# Designing a minibinder against ferrous iron transport protein A

A tryptophan in a loop is the only aromatic residue at this site on ferrous iron transport protein A from Bacillota. The site also includes a helix, an exposed strand edge and a glycine-rich loop. Every structure here is computed, and every statement about binding is inferred from those structures without measurement.

Target sequence: MPLSHTKKGQTVVLKEISWGKELKRKLNNLGLTDGVKLEIVKHSKLGPWIIEVRGARLALGRGIIDKIEVELA

Starting minibinder, 89 residues: MKLKEILEILEELAGKKVSFEFIPKKNYLLVVIKILDEDPPIKYVDFFPIPKEFFEELKEFAKKNSGEKIYKADEFREKFKKFVEKLEQ

Folding the sequences together gives this model.
Amino acid sequence: MPLSHTKKGQTVVLKEISWGKELKRKLNNLGLTDGVKLEIVKHSKLGPWIIEVRGARLALGRGIIDKIEVELA
Amino acid sequence: MKLKEILEILEELAGKKVSFEFIPKKNYLLVVIKILDEDPPIKYVDFFPIPKEFFEELKEFAKKNSGEKIYKADEFREKFKKFVEKLEQ
Repeated sequence: MPLSHTKKGQTVVLKEISWGKELKRKLNNLGLTDGVKLEIVKHSKLGPWIIEVRGARLALGRGIIDKIEVELA
Repeated sequence: MKLKEILEILEELAGKKVSFEFIPKKNYLLVVIKILDEDPPIKYVDFFPIPKEFFEELKEFAKKNSGEKIYKADEFREKFKKFVEKLEQ
């Protein structure tokens, strides 16, 4: 399912980033690698998806989250 | 233009200290905003499609404004608003 379909408190596993090579590389460098566990911290209508990955928090903007595929852990 | 969505993000961050990494590409701008009022700081990441004719001006903007320099988000919002208005002339 797309990351945009997740809810606060869920733990998910990153399956695929469908973005182009350069954006995917940047996200990988921030810790969003295939198979990593993500915890959904919160999100809002206009704000970002706040996740926890590898012990750090990232806020992912609405332009990114539709092409990040995850699976419930 | 989708780039203007950054103004809304900066408005939501009003009163907070931020730093930026602007990474222009030929047809999009990748933005990382480090929100320094959080401990540890939170990194906001997004991308925005841009017309490729803006690439050179975005490169200059990114060079001037990316790095460790700390801004008040609402003050930077005004700077960014003027920049976007210049692009749209």

The binder's third strand pairs with the target backbone at A59 and G61, while its first two strands face the helix. Each design is made from the best one so far, called the template, and compared with it.

## The paired strand and its neighbour

Binder D46, on the third strand, rests against target G61 and hydrogen-bonds to the backbone of G63. Should I worry that D46L might wreck binding?

Yes, binding is predicted to worsen. Leucine only grazes target G61 and I64, and its side chain cannot hydrogen-bond. That loss probably outweighs gains elsewhere, including a backbone bond from binder K43 to target R57.

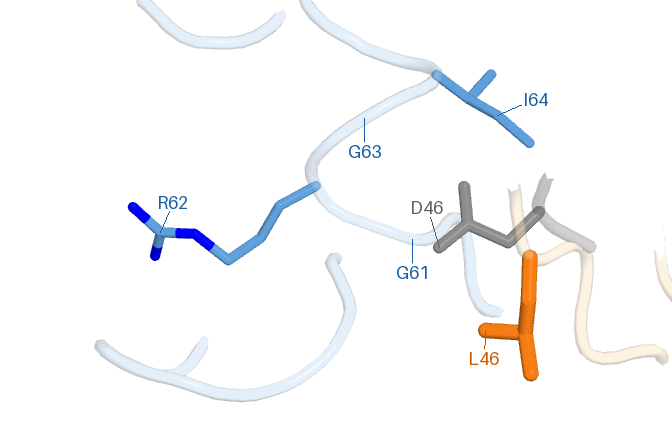
D46L beside target G61, R62, G63 and I64, with the old side chain gray, the new one orange and target residues blue. Here and below, any dashes link polar atoms that lie close in one sampled model; the text follows the consensus of the predictions, so the two can differ.

Binder L30, on the second strand, touches L23 in the target helix. Is L30I something I'd regret ordering?

Not really; predicted binding is about the same, and the template stays. Isoleucine also meets target L23, so one hydrophobic isomer seems to stand in for the other.

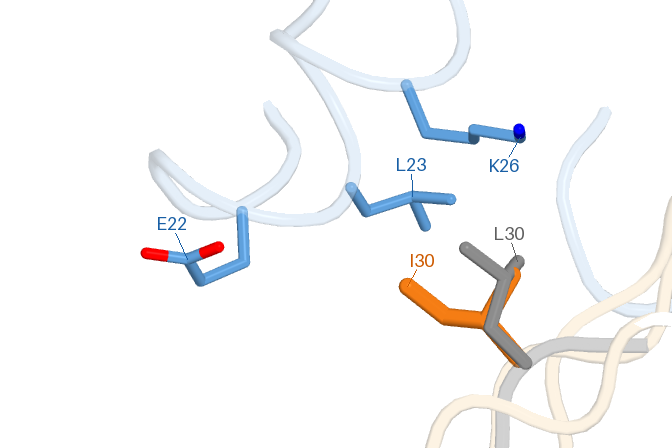
L30I with target E22, L23 and K26.

Binder V45 sits against target L30 and I64, and its backbone bonds to A59 and G61. Is V45A an improvement over the template?

No, it is a predicted step backward. The binder has no reliable placement on the target, perhaps because alanine is too small to anchor the strand among these hydrophobic residues.

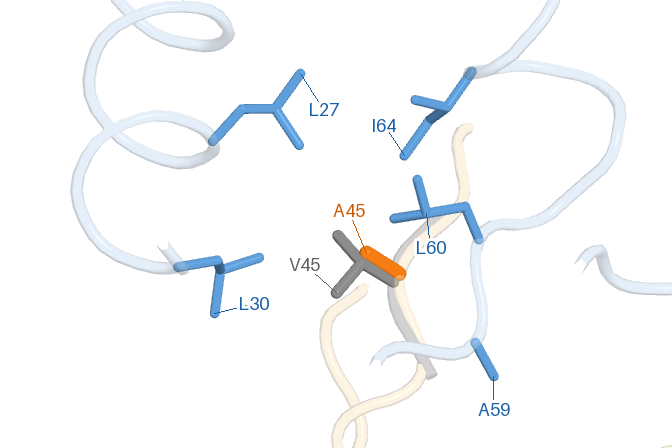
V45A among target L27, L30, A59, L60 and I64.

Binder K43, on the same strand, shares a backbone hydrogen bond with target A59. Should I fear for binding with K43N?

No, it is predicted to enhance binding greatly, and this design becomes the template. Asparagine keeps the bond and touches target L30. Binder V32, I42 and V45 also gain contacts with target K26, L58 and L27, respectively. Replacing a long, charged side chain may let the sheet settle closer.

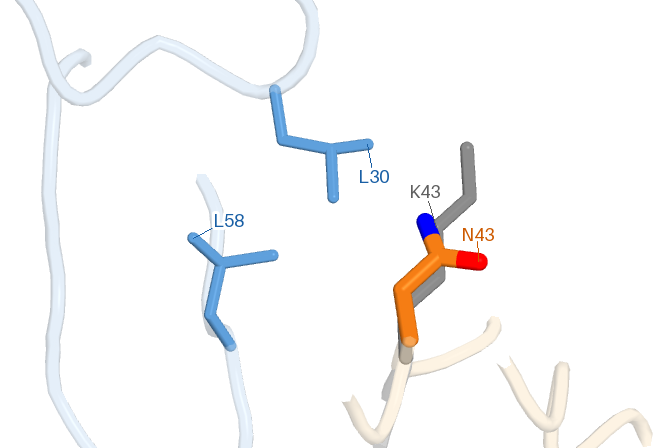
K43N with target L30 and L58.

In the new template, binder L30 lies against target E22, L23 and K26. Would I regret ordering L30Y?

Probably; modelled binding gets worse. Tyrosine retains only target L23, and the contacts just gained by binder V32, I42 and V45 disappear. The larger ring may prop the sheet away from the helix.

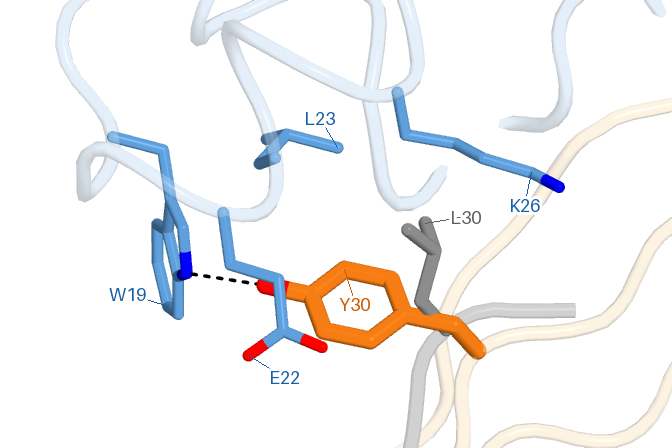
L30Y with target W19, E22, L23 and K26.

## The ends of the third strand

Binder D46 still meets target G61 and bonds to the G63 backbone. Does D46Y improve on the template?

No, it is predicted to be a large step backward. Tyrosine touches target G61 but loses the hydrogen bond, and neighbouring binder residues lose packing. This loop probably suits a short hydrogen-bond acceptor better than a bulky ring.

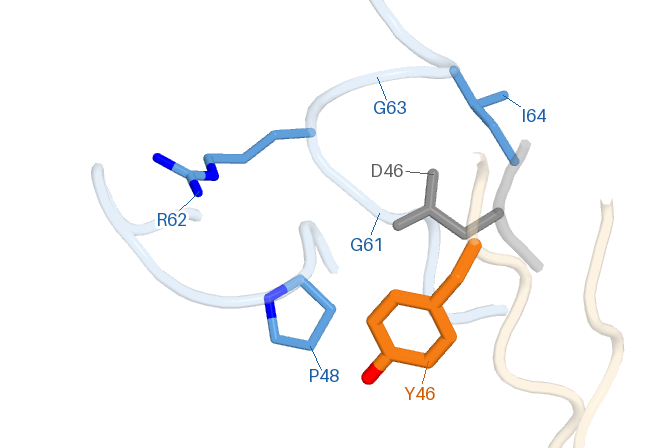
D46Y with target P48, G61, R62, G63 and I64.

With K43N in place, should I worry about D46L, which replaces that same partner of target G61 and G63?

Yes, binding is predicted to worsen sharply. Leucine again only brushes target G61 and I64, and a new backbone bond from binder N43 to target R57 does not compensate. On both templates, the likely cost is aspartate's bond to the loop.

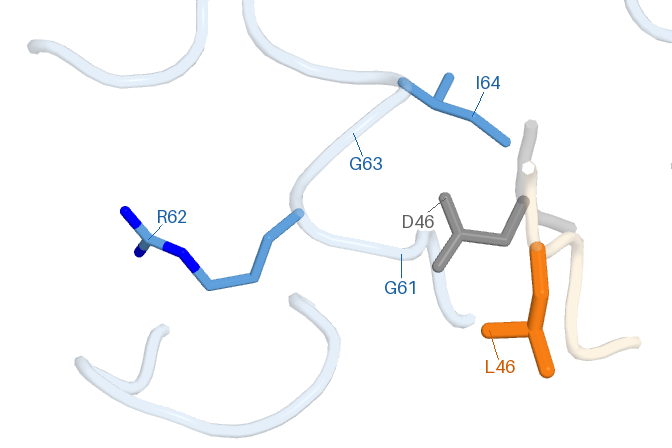
D46L with target G61, R62, G63 and I64.

Binder I42 leans on L58 in the target strand. Is I42Y an order I'd regret?

Probably; computed binding declines. Tyrosine contacts target R57 and A59 instead of L58. Its rigid ring may fit this strand edge less well than an aliphatic chain.

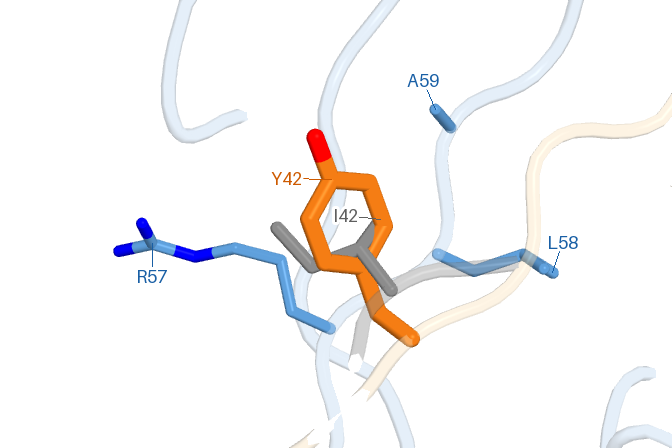
I42Y with target R57, L58 and A59.

Binder F47 touches the site's tryptophan, W19, along with target I64 and K67. Is F47P an improvement?

No, the prediction is a step backward. Proline keeps target W19 and I64 and adds G63 but loses K67, while binder I42 leaves target L58. Proline's restricted backbone may distort the strand, outweighing new contacts made by binder Y28 and D46.

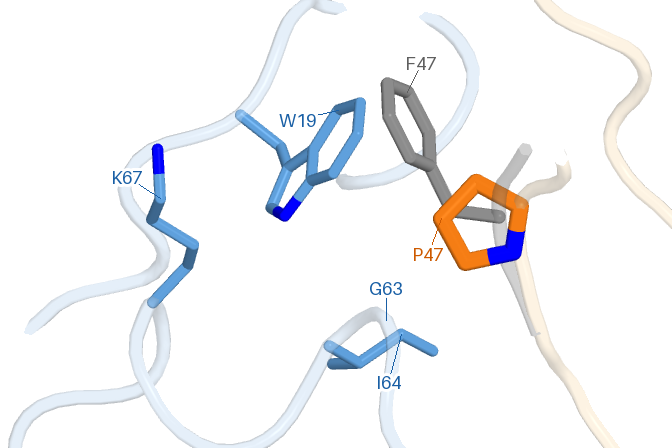
F47P with target W19, G63, I64 and K67.

## The second strand and the target helix

Binder L30 spans target E22, L23 and K26. Should I be concerned about L30E?

Yes, binding is expected to worsen greatly. Glutamate forms a salt bridge with target K26 but sits near the negative E22, and binder E21 loses its own bridge to that lysine. The mutation appears to trade one bridge for another while adding repulsion and giving up hydrophobic packing.

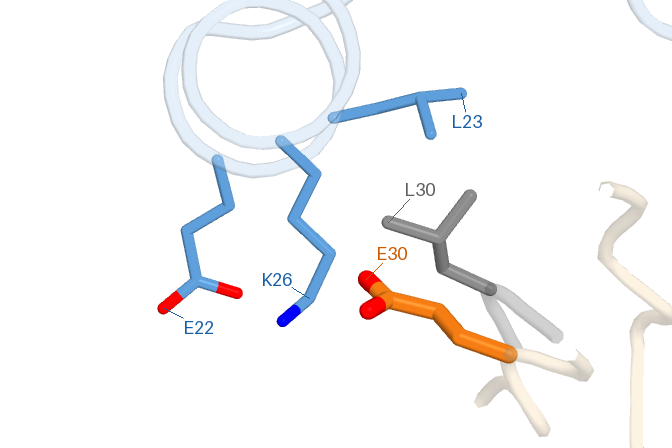
L30E with target E22, L23 and K26.

Binder Y28 only skims target W19 and E22 in this template. Would I regret Y28L?

Probably; predicted binding gets far worse. Leucine finds no lasting target contact, and binder I42, V45 and F47 lose target L58, L27 and K67, respectively. The ring may help position the sheet, though its own light contacts do not explain so large an effect.

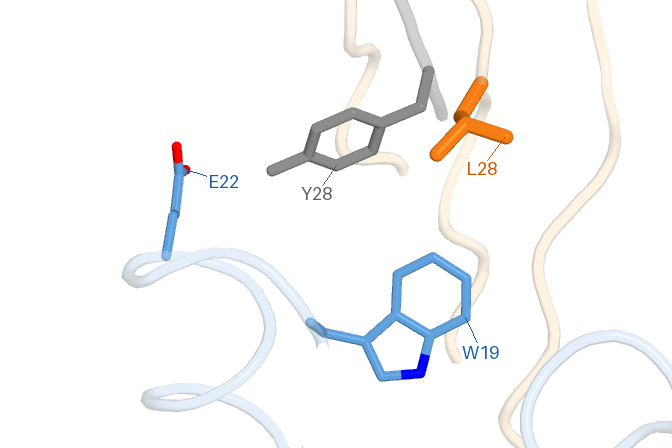
Y28L with target W19 and E22.

## The strand edge and the binder's first helix

Binder I42 still rests on target L58. Is I42M better than the template?

No, it is predicted to be on par, so I42 stays. Methionine exchanges target L58 for I50, R57 and A59. Its flexible chain may recover enough packing to break even where tyrosine does not.

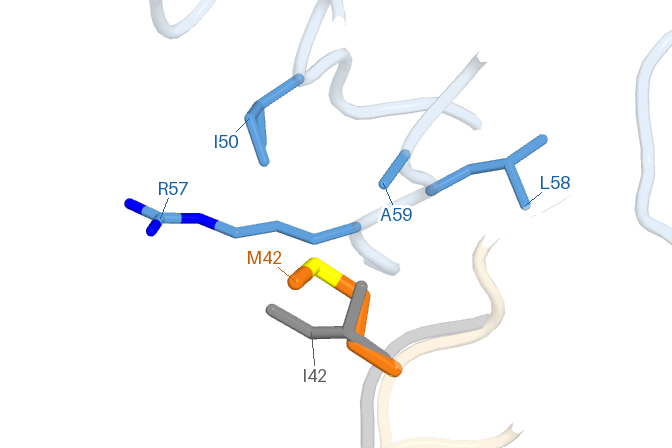
I42M with target I50, R57, L58 and A59.

Binder V45 now nestles among target L27, L60 and I64. Should V45L worry me?

Yes, modelled binding worsens greatly. Leucine keeps those contacts and the backbone bonds and reaches target K26, but binder V32, I42 and F47 each lose a contact. The longer side chain probably displaces the surrounding sheet.

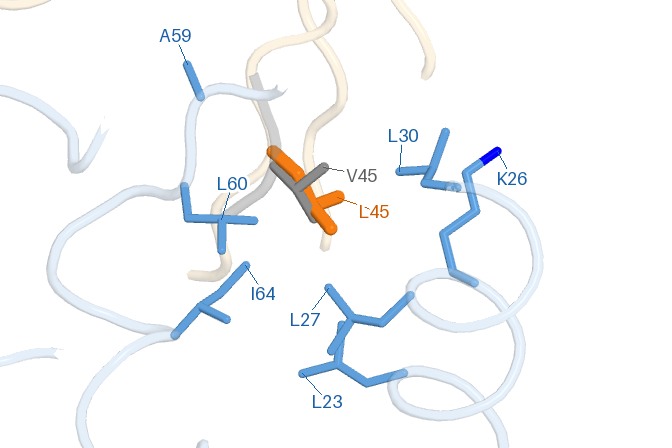
V45L among target L23, K26, L27, L30, A59, L60 and I64.

Binder E5, in the first helix, makes only glancing contact with target R62. Is E5D something I'd regret ordering?

No, it improves predicted binding and joins K43N in the template. Aspartate has no persistent target contact, but binder M1 now meets target R62 and G63, and binder Y28 settles on target W19. The benefit seems indirect, perhaps through a shift of the binder's N-terminus.

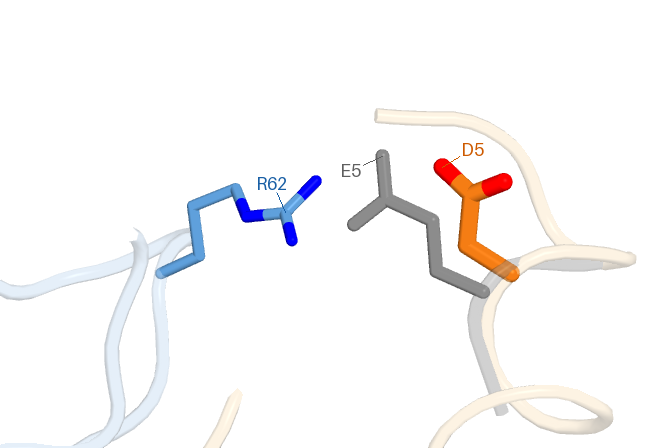
E5D with target R62.

## Along the third strand

Binder Y44 covers target P48, A59 and G61. Is Y44V an improvement over this template?

No, it is a large predicted step backward. Valine keeps target P48 and A59 but misses G61, and binder I42 loses target L58. Although valine suits strands, it apparently lacks the reach needed here.

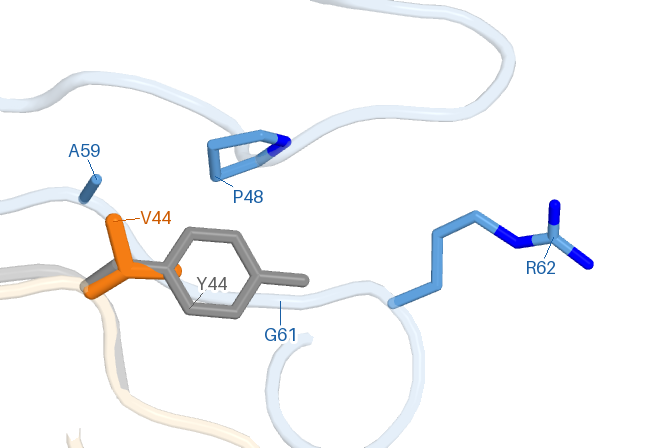
Y44V with target P48, A59, G61 and R62.

Binder V45 contacts target L27 and I64 in this template. Should I worry that V45E might wreck binding?

Yes, binding is predicted to be far worse. No dependable bound arrangement emerges, probably because burying a charge among hydrophobic side chains is costly.

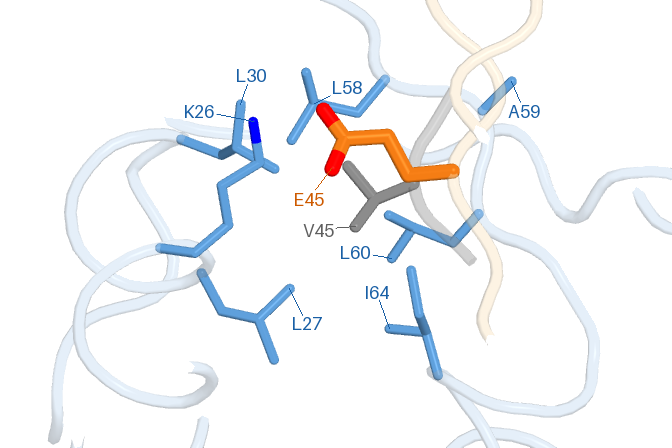
V45E among target K26, L27, L30, L58, A59, L60 and I64.

V45I adds one carbon to the binder valine facing target L27 and I64. Would I regret ordering it?

Probably; computed binding gets worse. Isoleucine keeps valine's contacts and adds target K26 and L30, so the contacts alone do not explain the decline. The extra bulk may crowd an already filled space.

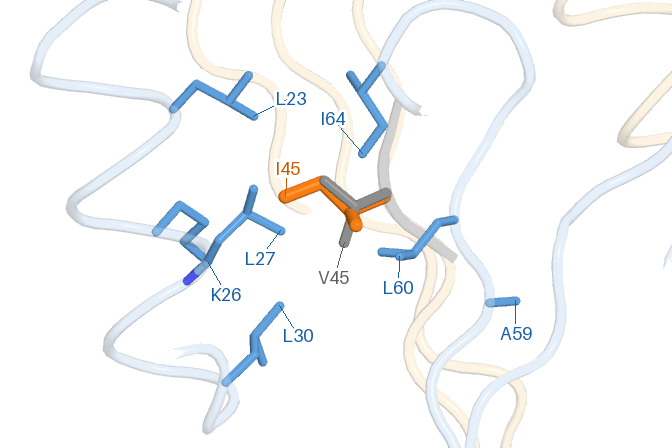
V45I among target L23, K26, L27, L30, A59, L60 and I64.

V45A trims that same partner of target L27 and I64. Is it an improvement on the E5D+K43N template?

No, it is predicted to be a long step backward. The backbone bonds survive, but the side-chain packing vanishes, and binder M1, Y28 and I42 lose contacts too. Strand pairing alone seems unable to replace valine's hydrophobic fit.

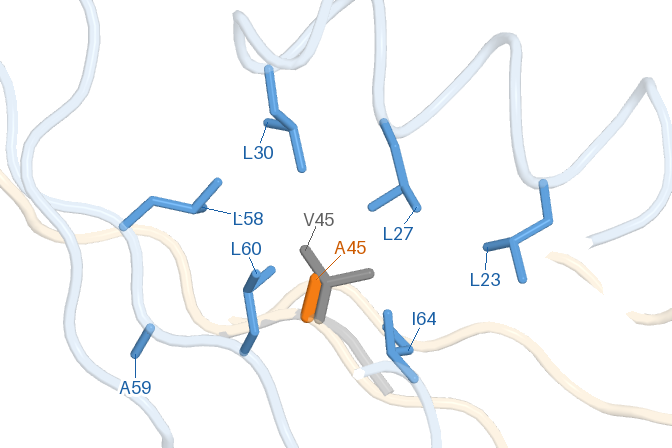
V45A among target L23, L27, L30, L58, A59, L60 and I64.

Binder F47 now lies against target W19, G63, I64 and K67. Should I be nervous about F47M?

No, it is expected to enhance binding, and this design becomes the template. Methionine retains only target W19 and K67. Its flexibility may allow a more relaxed fit, though the contacts do not account for the gain.

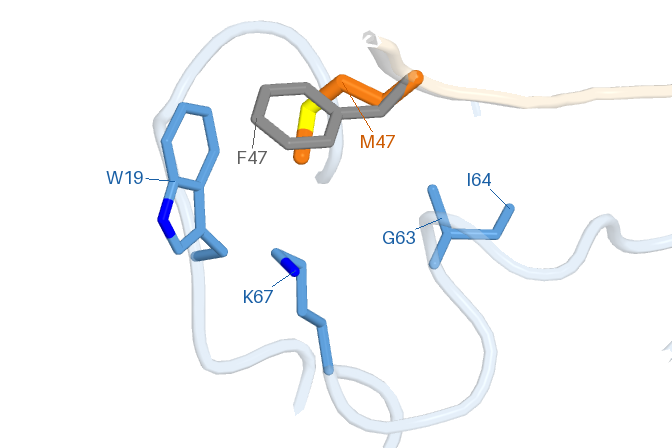
F47M with target W19, G63, I64 and K67.

## The whole interface

The best design is E5D+K43N+F47M. Its interface is modelled with confidence, and it is predicted to bind far better than the starting design.

Final sequence: MKLKDILEILEELAGKKVSFEFIPKKNYLLVVIKILDEDPPINYVDMFPIPKEFFEELKEFAKKNSGEKIYKADEFREKFKKFVEKLEQ

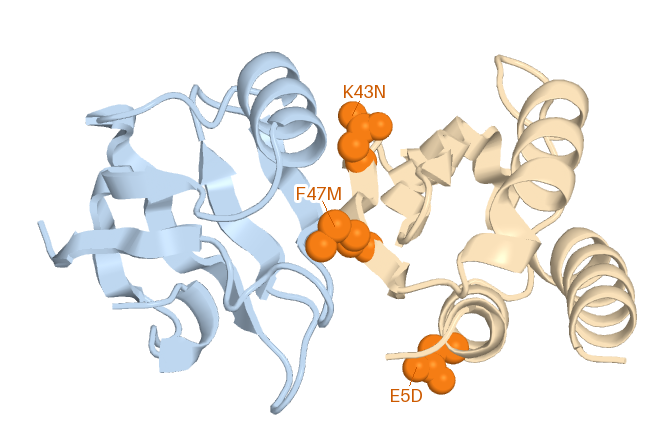
The final complex, with the target pale blue, the binder pale orange and the side chains changed by E5D+K43N+F47M as orange spheres.

The predictions favor a binder strand paired with target A59 and G61, carrying closely sized side chains. At binder position 45, valine fits against target L27 and I64, and the smaller, larger and charged replacements all fare worse. On either side, the predictions favor binder Y44's ring over target P48 and G61, and binder D46's short acceptor at the target G63 backbone. They also prefer asparagine to lysine at binder position 43, and flexible methionine at 47, beside target W19.

Around this core, binder positions 30 and 42 suit medium-sized, nonaromatic hydrophobic residues, 28 favors tyrosine over leucine, and aspartate at 5 seems to help indirectly. The changes to avoid are tyrosine at 30 or 42, negative charge at 30 or 45, proline at 47, a short side chain at 44, and hydrophobic replacements that give up the hydrogen bond at 46.